User: The target is a bacterial MORN repeat variant.

Target sequence: MEQSKPEDYVHYHKDGSVWARGQTRDGVPTGYWEWFRRDGVRMRSGYFERGEQVGEWTTYDRNGAIHKVTVIKPGKRS

Starting nanobody, numbered sequentially: QVQLQESGGGLVQAGESLRLSCAASGGTSSLQIMGWFRQAPGKEREFVASIDLLDDSTYAMDFVKGRFTISRDNSKNTLYLQMNSLKPEDTAVYYCAASSSPPVGFKERWFNYWGQGTQVTVSS

Predicted structure:
């Protein structure tokens, strides 16, 4: 059975600015994702694999500077 | 284990106000979003409003815009939904919801913790 192609996904704040963007596969988050405040400043970024957080996850302060980096190690459960 | 408990529901007349509360307990430091859903009889559970716990930014659906306000206690794990100018169509069970994953959408499948719900009934 062939895997479906990932689709670009964007969701917006009410004012039309980007709230979140990334990709989904059959409605499930995959790949690199970014979230933004209404002023366009990035608030978090990270990676999904089959809907699960994986890899590096970064939060940013209101000035866009890195606040915290969390690394989700392969094979780790709950 | 995160646990959510709603309170504040009841029977009110159209035009009146209610404030719902949701107390969160257990490993709540991992939560990234909290919000409110509702389910009217015979309908699917629908998203109402959310607050991103990183910066307290809020999002509310257009059908409640200007009438409902989501907020939280700045030092506590308590989420509020202030509901003003209530209408009979607001009658539903209201659920507090939360997730430790970043919000990728506003559907129930994106929230992994749920309360038991509190009934709000608005009579005309």
């Amino acid at each position: 059975m062939e895997q479906s192609k990932p689709e670009d996904y964007v969701h917006y704040h009410k004012d039309g600015s980007v709230w979140a963007r990334g990709q989904t596969r059959d409605g499930v988050p995959t790949g690199y994702w970014e979230w933004f405040r209404r002023d366009g400043v990035r608030m978090r970024s990270g990676y999904f694999e089959r809907g699960e957080q994986v890899g590096e996850w970064t939060t940013y302060d209101r000035n866009g500077a890195i606040h915290k980096v969390t690394v989700i190690k392969p094979g780790k459960r709950s | 284990q995160v646990q959510l408990q709603e309170s504040g529901g009841g029977l009110v007349q159209a035009g009146e106000s209610l404030r719902l509360s949701c107390a969160a307990s257990g490993g709540t430091s991992s939560l990234q979003i909290m919000g409110w859903f509702r389910q009217a009889p015979g309908k699917e559970r629908e998203f109402v409003a959310s607050i991103d716990l990183l910066d307290d930014s809020t999002y509310a659906m257009d059908f409640v815009k200007g009438r409902f306000t989501i907020s939280r206690d700045n030092s506590k794990n308590t989420l509020y939904l202030q509901m003003n100018s209530l209408k009979p169509e607001d009658t539903a069970v209201y659920y507090c919801a939360a997730s430790s994953s970043p919000p990728v959408g506003f559907k129930e499948r994106w929230f992994n913790y749920w309360g038991q719900g509190t009934q709000v009934t608005v009579s005309s």

Reply: All structures here are modelled, so every effect on binding is a prediction and not a measurement.

User: The binder's Asp52, in CDR2, rests against the target's Met43 and forms a salt bridge with its Arg44. How does D52Q look for binding?

Reply: Poor; predicted binding deteriorates. The variant cannot be placed reliably, so its contacts are unknown. Neutral glutamine cannot form the salt bridge, which may explain the drop.

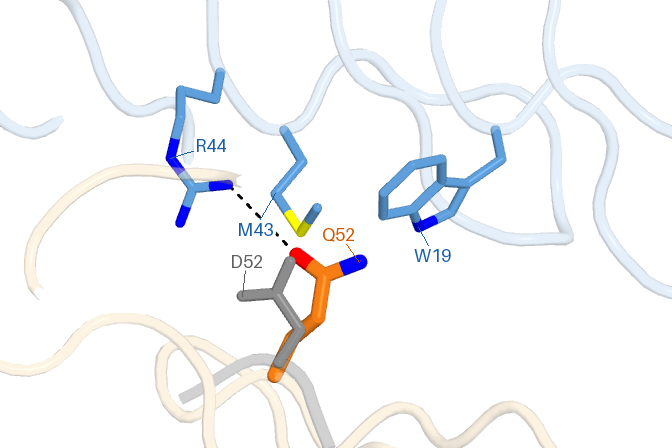
D52Q near the target's Met43 and Arg44, with the old side chain gray, the new one orange and target residues blue. Here and below, any dashes link polar atoms that lie close in one sampled model; the discussion ignores those that don't recur across predictions.

User: Gly105, in the binder's CDR3, only grazes the target's Tyr9 and Trp19. After G105D, does the binder bind more or less avidly?

Reply: More avidly, the predictions suggest. Asp105 hydrogen-bonds to the target's Tyr9 and lies against His11, probably using polar partners that glycine cannot reach. Backbone hydrogen bonds shift too, with one gained to the target's Trp19 and those to Tyr9 and Arg38 lost. This variant becomes the baseline.

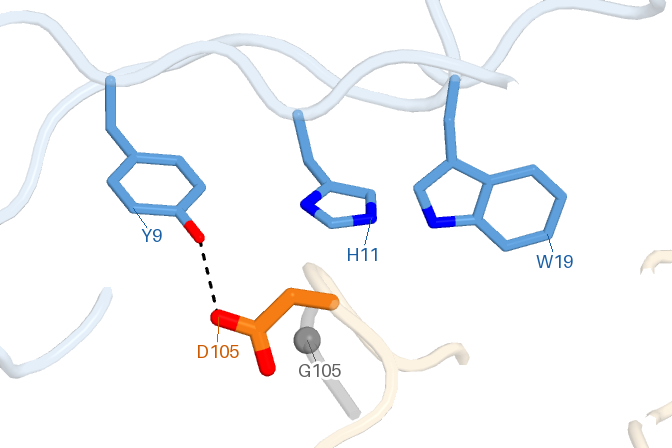
G105D with the target's Tyr9, His11 and Trp19.

User: The binder's Ser101, also in CDR3, sits against the target's Gln53. Is the baseline improved by S101G?

Reply: It appears not; predicted binding worsens. Glycine hardly reaches Gln53, and the binder's Asp55 loses contact with the target's Arg62. Removing the side chain may cost packing and loosen the loop.

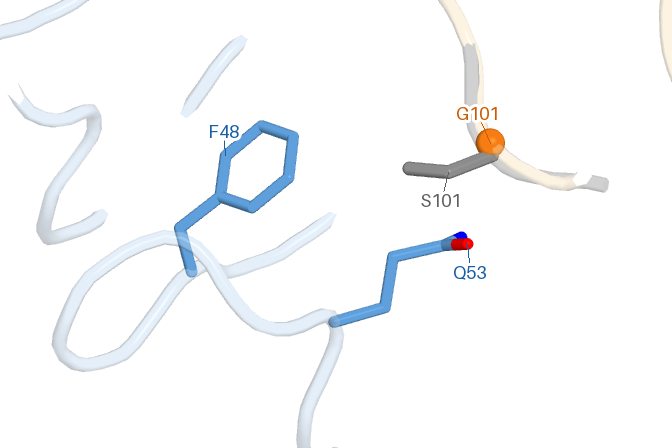
S101G with the target's Phe48 and Gln53.

User: In this baseline, the binder's Asp52 still meets the target's Met43 and pairs with Arg44. Can I order D52Q here without worrying about losing binding?

Reply: No, binding is expected to drop. Gln52 touches the target's Trp19 and Met43 and hydrogen-bonds to Arg44, while the binder's Asp55 lets go of the target's Arg62. A neutral hydrogen bond seems a poor substitute for the charge pair.

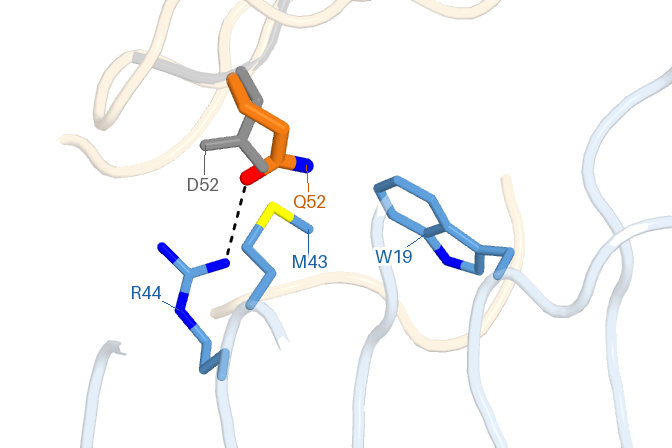
D52Q with the target's Trp19, Met43 and Arg44.

User: Imagine a binder that differs from the baseline only by S101K, replacing the serine that touches the target's Gln53. How would its affinity compare?

Reply: Predicted affinity is lower. Lys101 gains a salt bridge to the target's Glu52 and a hydrogen bond to the Gly51 backbone. However, the binder's Asp55 loses the target's Arg62, and its Pro103 loses a backbone hydrogen bond to the target's Trp19. The long side chain may make its new contacts at the expense of the wider fit.

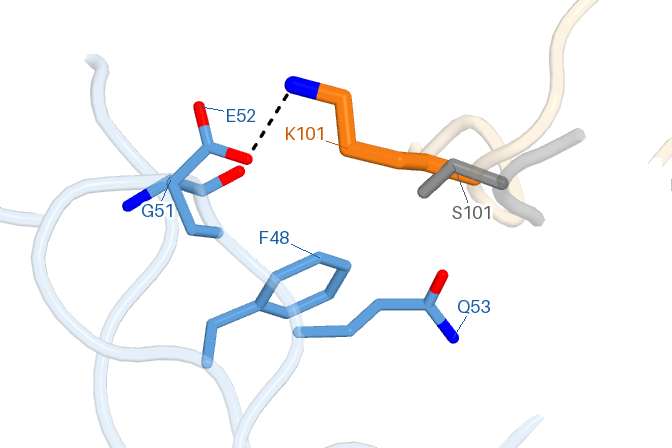
S101K with the target's Gly51, Glu52 and Gln53.

User: The binder's Tyr59, in CDR2, leans on the target's His13. If we swap in Y59Q, does the binder hold on any differently?

Reply: Yes, it is predicted to hold on better. Gln59 hydrogen-bonds to the target's His13 and Arg38, and the binder's Thr58 regains a backbone bond to Arg38, though some contacts with the target's Arg62 and Gln53 go. A flexible amide seems to suit this polar patch better than a ring. The baseline now carries G105D and Y59Q.

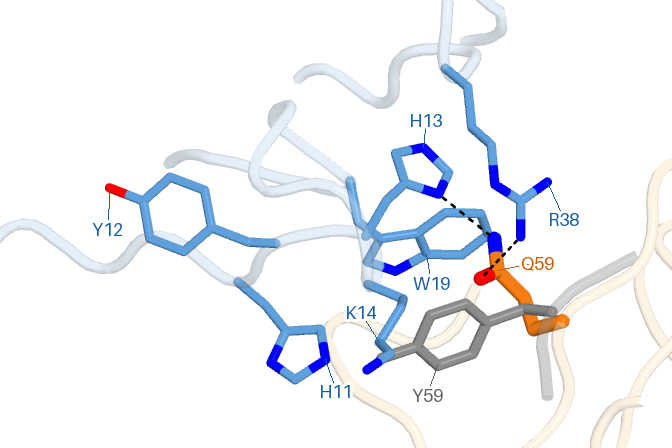
Y59Q with target residues including His13 and Arg38.

User: With Gln59 present, the binder's Asp52 keeps the target's Met43 contact and Arg44 salt bridge. How does D52Q look in this setting?

Reply: Unfavorable; modelled binding weakens. Gln52 touches the target's Trp19 and Met43 but makes no bond to Arg44, and the binder's Gln59 loses its hydrogen bond to the target's His13. The same result in each background suggests that the negative charge matters.

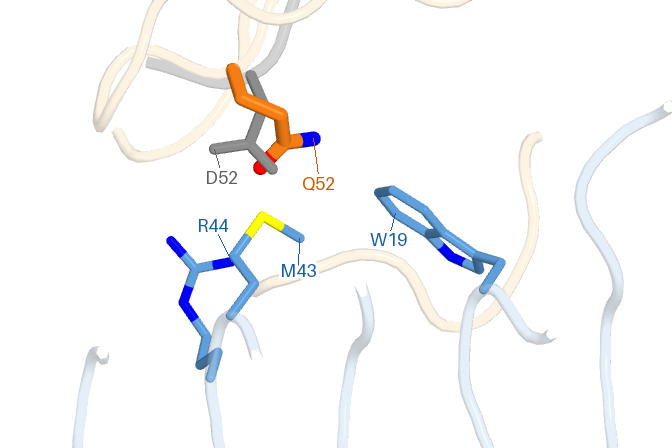
D52Q with the target's Trp19, Met43 and Arg44.

User: Phe106, in the binder's CDR3, nestles against the target's His11 and Trp19. Does F106D make it bind more or less avidly?

Reply: Much less avidly, by prediction. No trustworthy arrangement of the complex emerges. A small, charged side chain presumably cannot replace a broad nonpolar face against those rings.

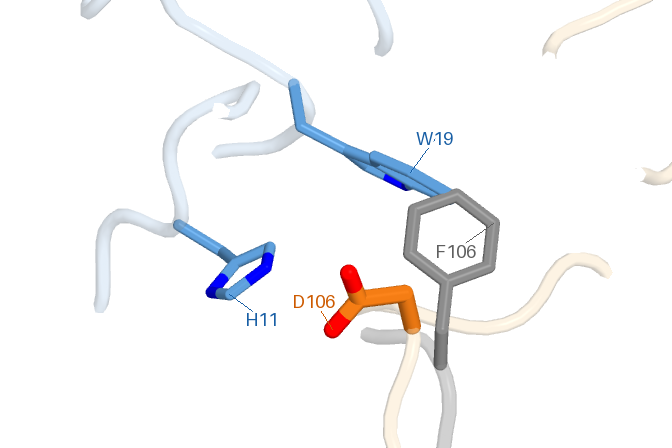
F106D with the target's His11 and Trp19.

User: Is the binder improved by F106Y, which adds a hydroxyl to the ring touching the target's His11 and Trp19?

Reply: Apparently not; predicted binding falls sharply. Tyr106 keeps both contacts, but the binder's Pro103 loses its bond to the target's Trp19, and its Leu54 leaves the target's Arg44. The hydroxyl may be hard to accommodate, although the contacts do not fully explain so large a loss.

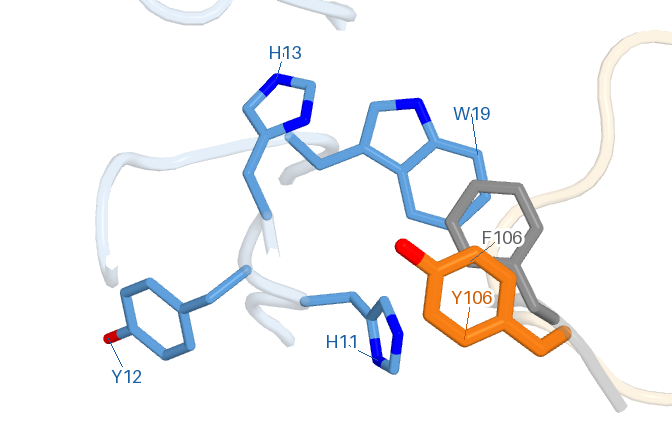
F106Y with the target's His11, His13 and Trp19.

User: Can I order F106R, replacing that same ring beside the target's His11 and Trp19, without risking binding?

Reply: No, a large drop is expected. Arg106 only brushes the target's His11 and Tyr12, and hydrogen bonds from elsewhere in the binder to His13 and Trp19 disappear. This spot appears to want a nonpolar ring with neither a charge nor a polar tip.

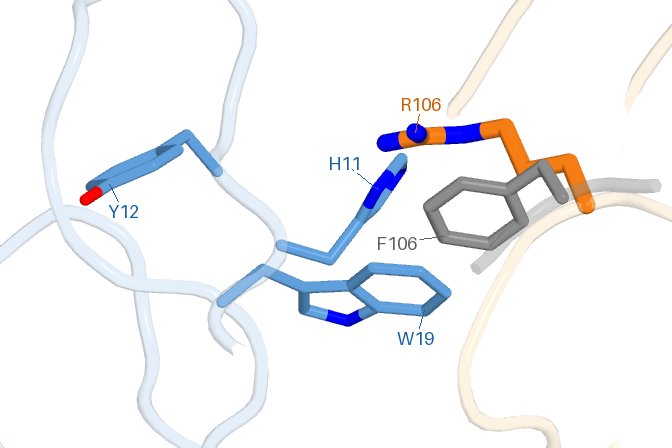
F106R with the target's His11, Tyr12 and Trp19.

User: The binder's Pro102, in CDR3, fits against the target's Trp35, Arg44 and Trp57. How would affinity compare with P102G as the only change?

Reply: Computed affinity is far lower. Glycine merely skims those residues, and the neighboring Pro103 loses its bond to the target's Trp19. Proline probably both fills the space by the tryptophans and holds CDR3 in shape.

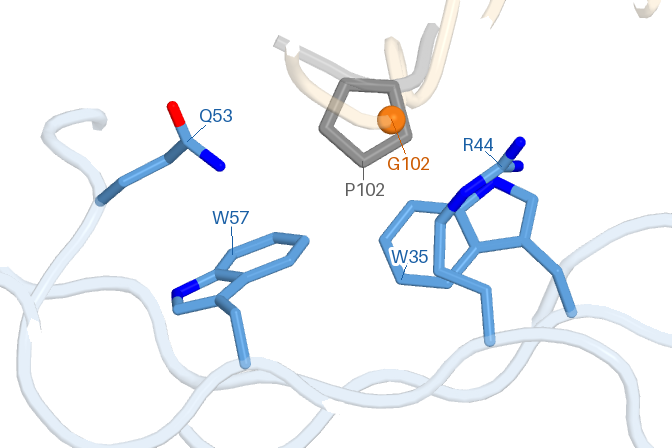
P102G with the target's Trp35, Arg44 and Trp57.

User: The binder's Asp105 hydrogen-bonds to the target's Tyr9 and touches His11. Does swapping in D105Y change its hold?

Reply: Not really; predicted binding is about the same. Tyr105 lies against the target's Tyr9, Gly27 and Pro29 and hydrogen-bonds to the Gly27 backbone. Meanwhile, the binder's Asp55 loses its salt bridges to the target's Arg37 and Arg62, so gains and losses may cancel. The baseline keeps Asp105.

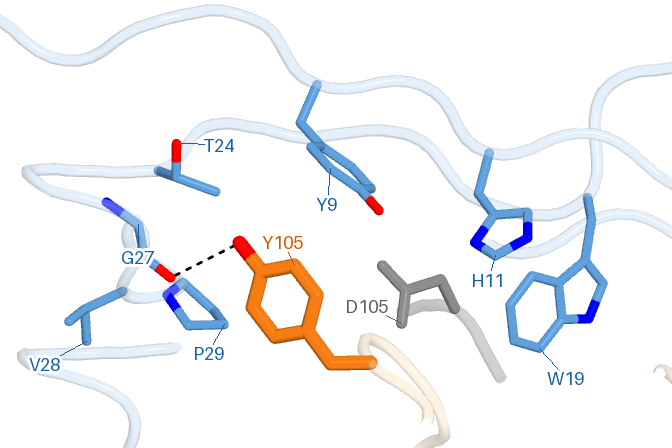
D105Y with target residues including Tyr9, Gly27 and Pro29.

User: Val104, in the binder's CDR3, contacts the target's Pro29 and Trp33. How does V104L look for binding?

Reply: Promising; predicted binding improves. Leu104 keeps both contacts, reaches the target's Tyr9 and Phe48, and makes a backbone hydrogen bond to Trp19. The binder's Arg109 also bonds to the target's Gly27 backbone. An extra carbon likely fills this hydrophobic pocket better, and V104L joins the baseline.

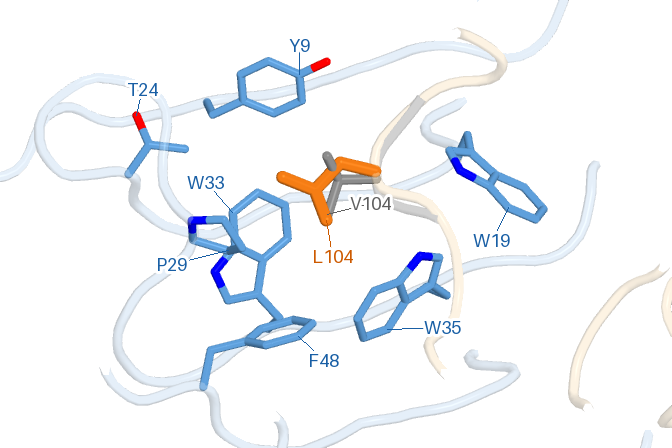
V104L with target residues including Tyr9, Pro29, Trp33 and Phe48.

User: The binder's Leu104 now touches the target's Tyr9, Pro29, Trp33 and Phe48 and bonds to Trp19. After L104I, is binding more or less avid?

Reply: More avid, the models suggest. Yet Ile104 keeps only Pro29 and Trp33, and the bond from the binder's Arg109 goes, so the contacts do not explain the gain. Isoleucine may combine leucine's bulk with a better-fitting shape. It replaces leucine in the baseline.

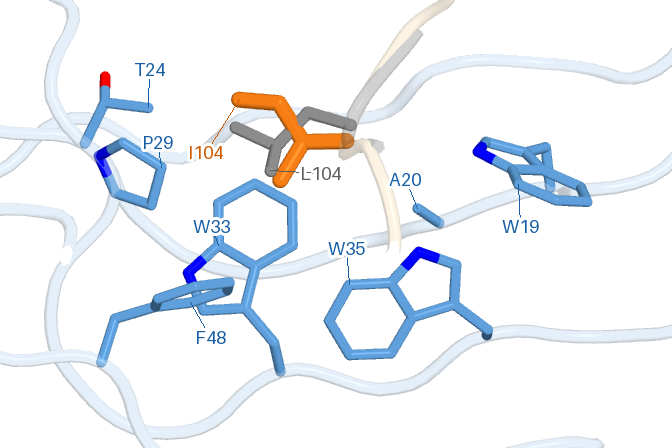
L104I with target residues including Pro29, Trp33 and Phe48.

User: Here the binder's Asp105 lies against the target's Tyr9 and His11, hydrogen-bonding to Tyr9. Is the design improved by D105V?

Reply: It seems not; predicted binding is much worse. Valine touches both residues but loses the hydrogen bond. Aspartate and tyrosine each find a polar partner from this position, so that ability probably matters more than negative charge.

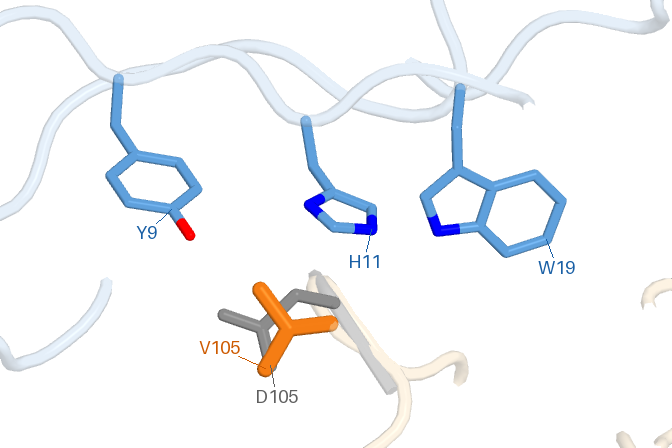
D105V with the target's Tyr9, His11 and Trp19.

User: Can I order P102L without losing binding, given that the binder's proline meets the target's Trp35, Arg44 and Trp57?

Reply: No, binding is expected to fall steeply. Leu102 keeps Trp35 and Arg44 but trades Trp57 for Trp19, and the binder's Asp52 and Leu54 come away from the target's Met43. Since glycine also fares badly, proline's compact, rigid ring seems to matter more than hydrophobic bulk.

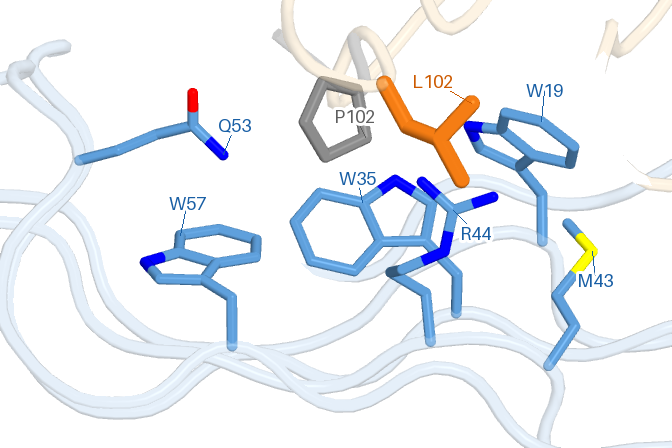
P102L with target residues including Trp19, Trp35, Arg44 and Trp57.

User: The binder's Leu54, in CDR2, covers the target's Met43, Arg44 and Thr59. Picture the baseline with only L54A changed. How would its affinity compare?

Reply: It is predicted to be much lower. Alanine loses Met43 and scarcely reaches the other two, and the binder's Gln32 loses a backbone hydrogen bond to the target's Arg44. A methyl group is probably too small to cover this patch.

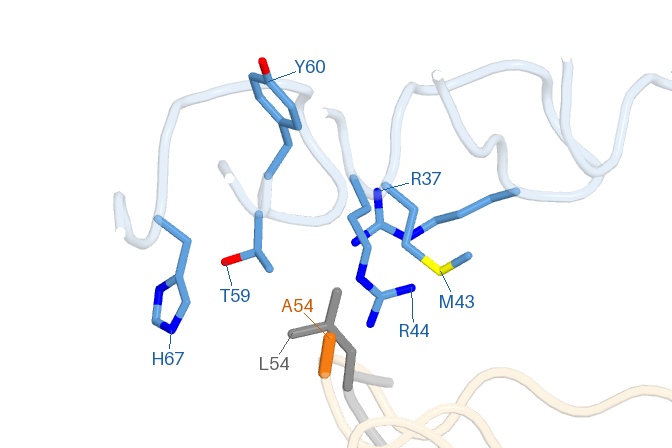
L54A with the target's Met43, Arg44 and Thr59.

User: Which design comes out best overall?

Reply: The baseline carrying Y59Q, V104I and G105D. It is predicted to bind far better than the starting nanobody, with a confidently modelled interface.

Its sequence is: QVQLQESGGGLVQAGESLRLSCAASGGTSSLQIMGWFRQAPGKEREFVASIDLLDDSTQAMDFVKGRFTISRDNSKNTLYLQMNSLKPEDTAVYYCAASSSPPIDFKERWFNYWGQGTQVTVSS

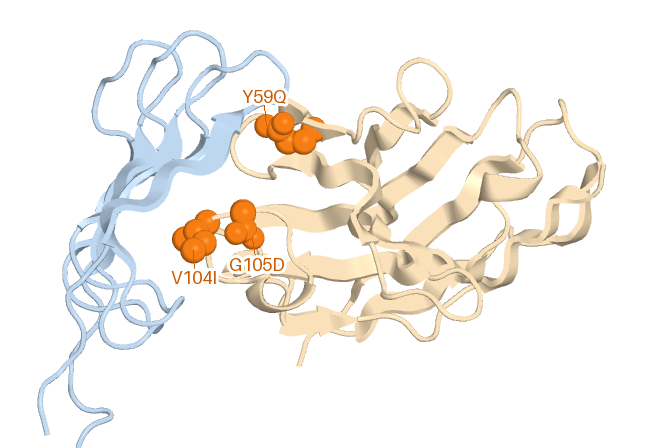
The final complex, with the target pale blue, the binder pale orange and the side chains changed from the start as orange spheres.

User: What does this target want from a binder?

Reply: The predictions favor a CDR3 that fits closely against the target's aromatic residues. That means the binder's rigid Pro102 against the target's Trp35 and Trp57, Ile104 against Pro29 and Trp33, and Phe106 against His11 and Trp19. Binder position 105 prefers a hydrogen-bonding side chain, aspartate or tyrosine, and 101 does better with serine than with glycine or lysine.

In CDR2, they favor a negative Asp52 opposite the target's Arg44, a hydrophobic Leu54 over Met43 and Thr59, and a polar Gln59 between His13 and Arg38. The binder's Gln32 and Asp55 also bond to the target's arginines, and its Pro103 and Trp110 add contacts, though none of these is varied.

The predictions warn against neutralizing binder position 52, shrinking 54, replacing the proline at 102, putting valine at 105, or adding a charge or even a hydroxyl at 106.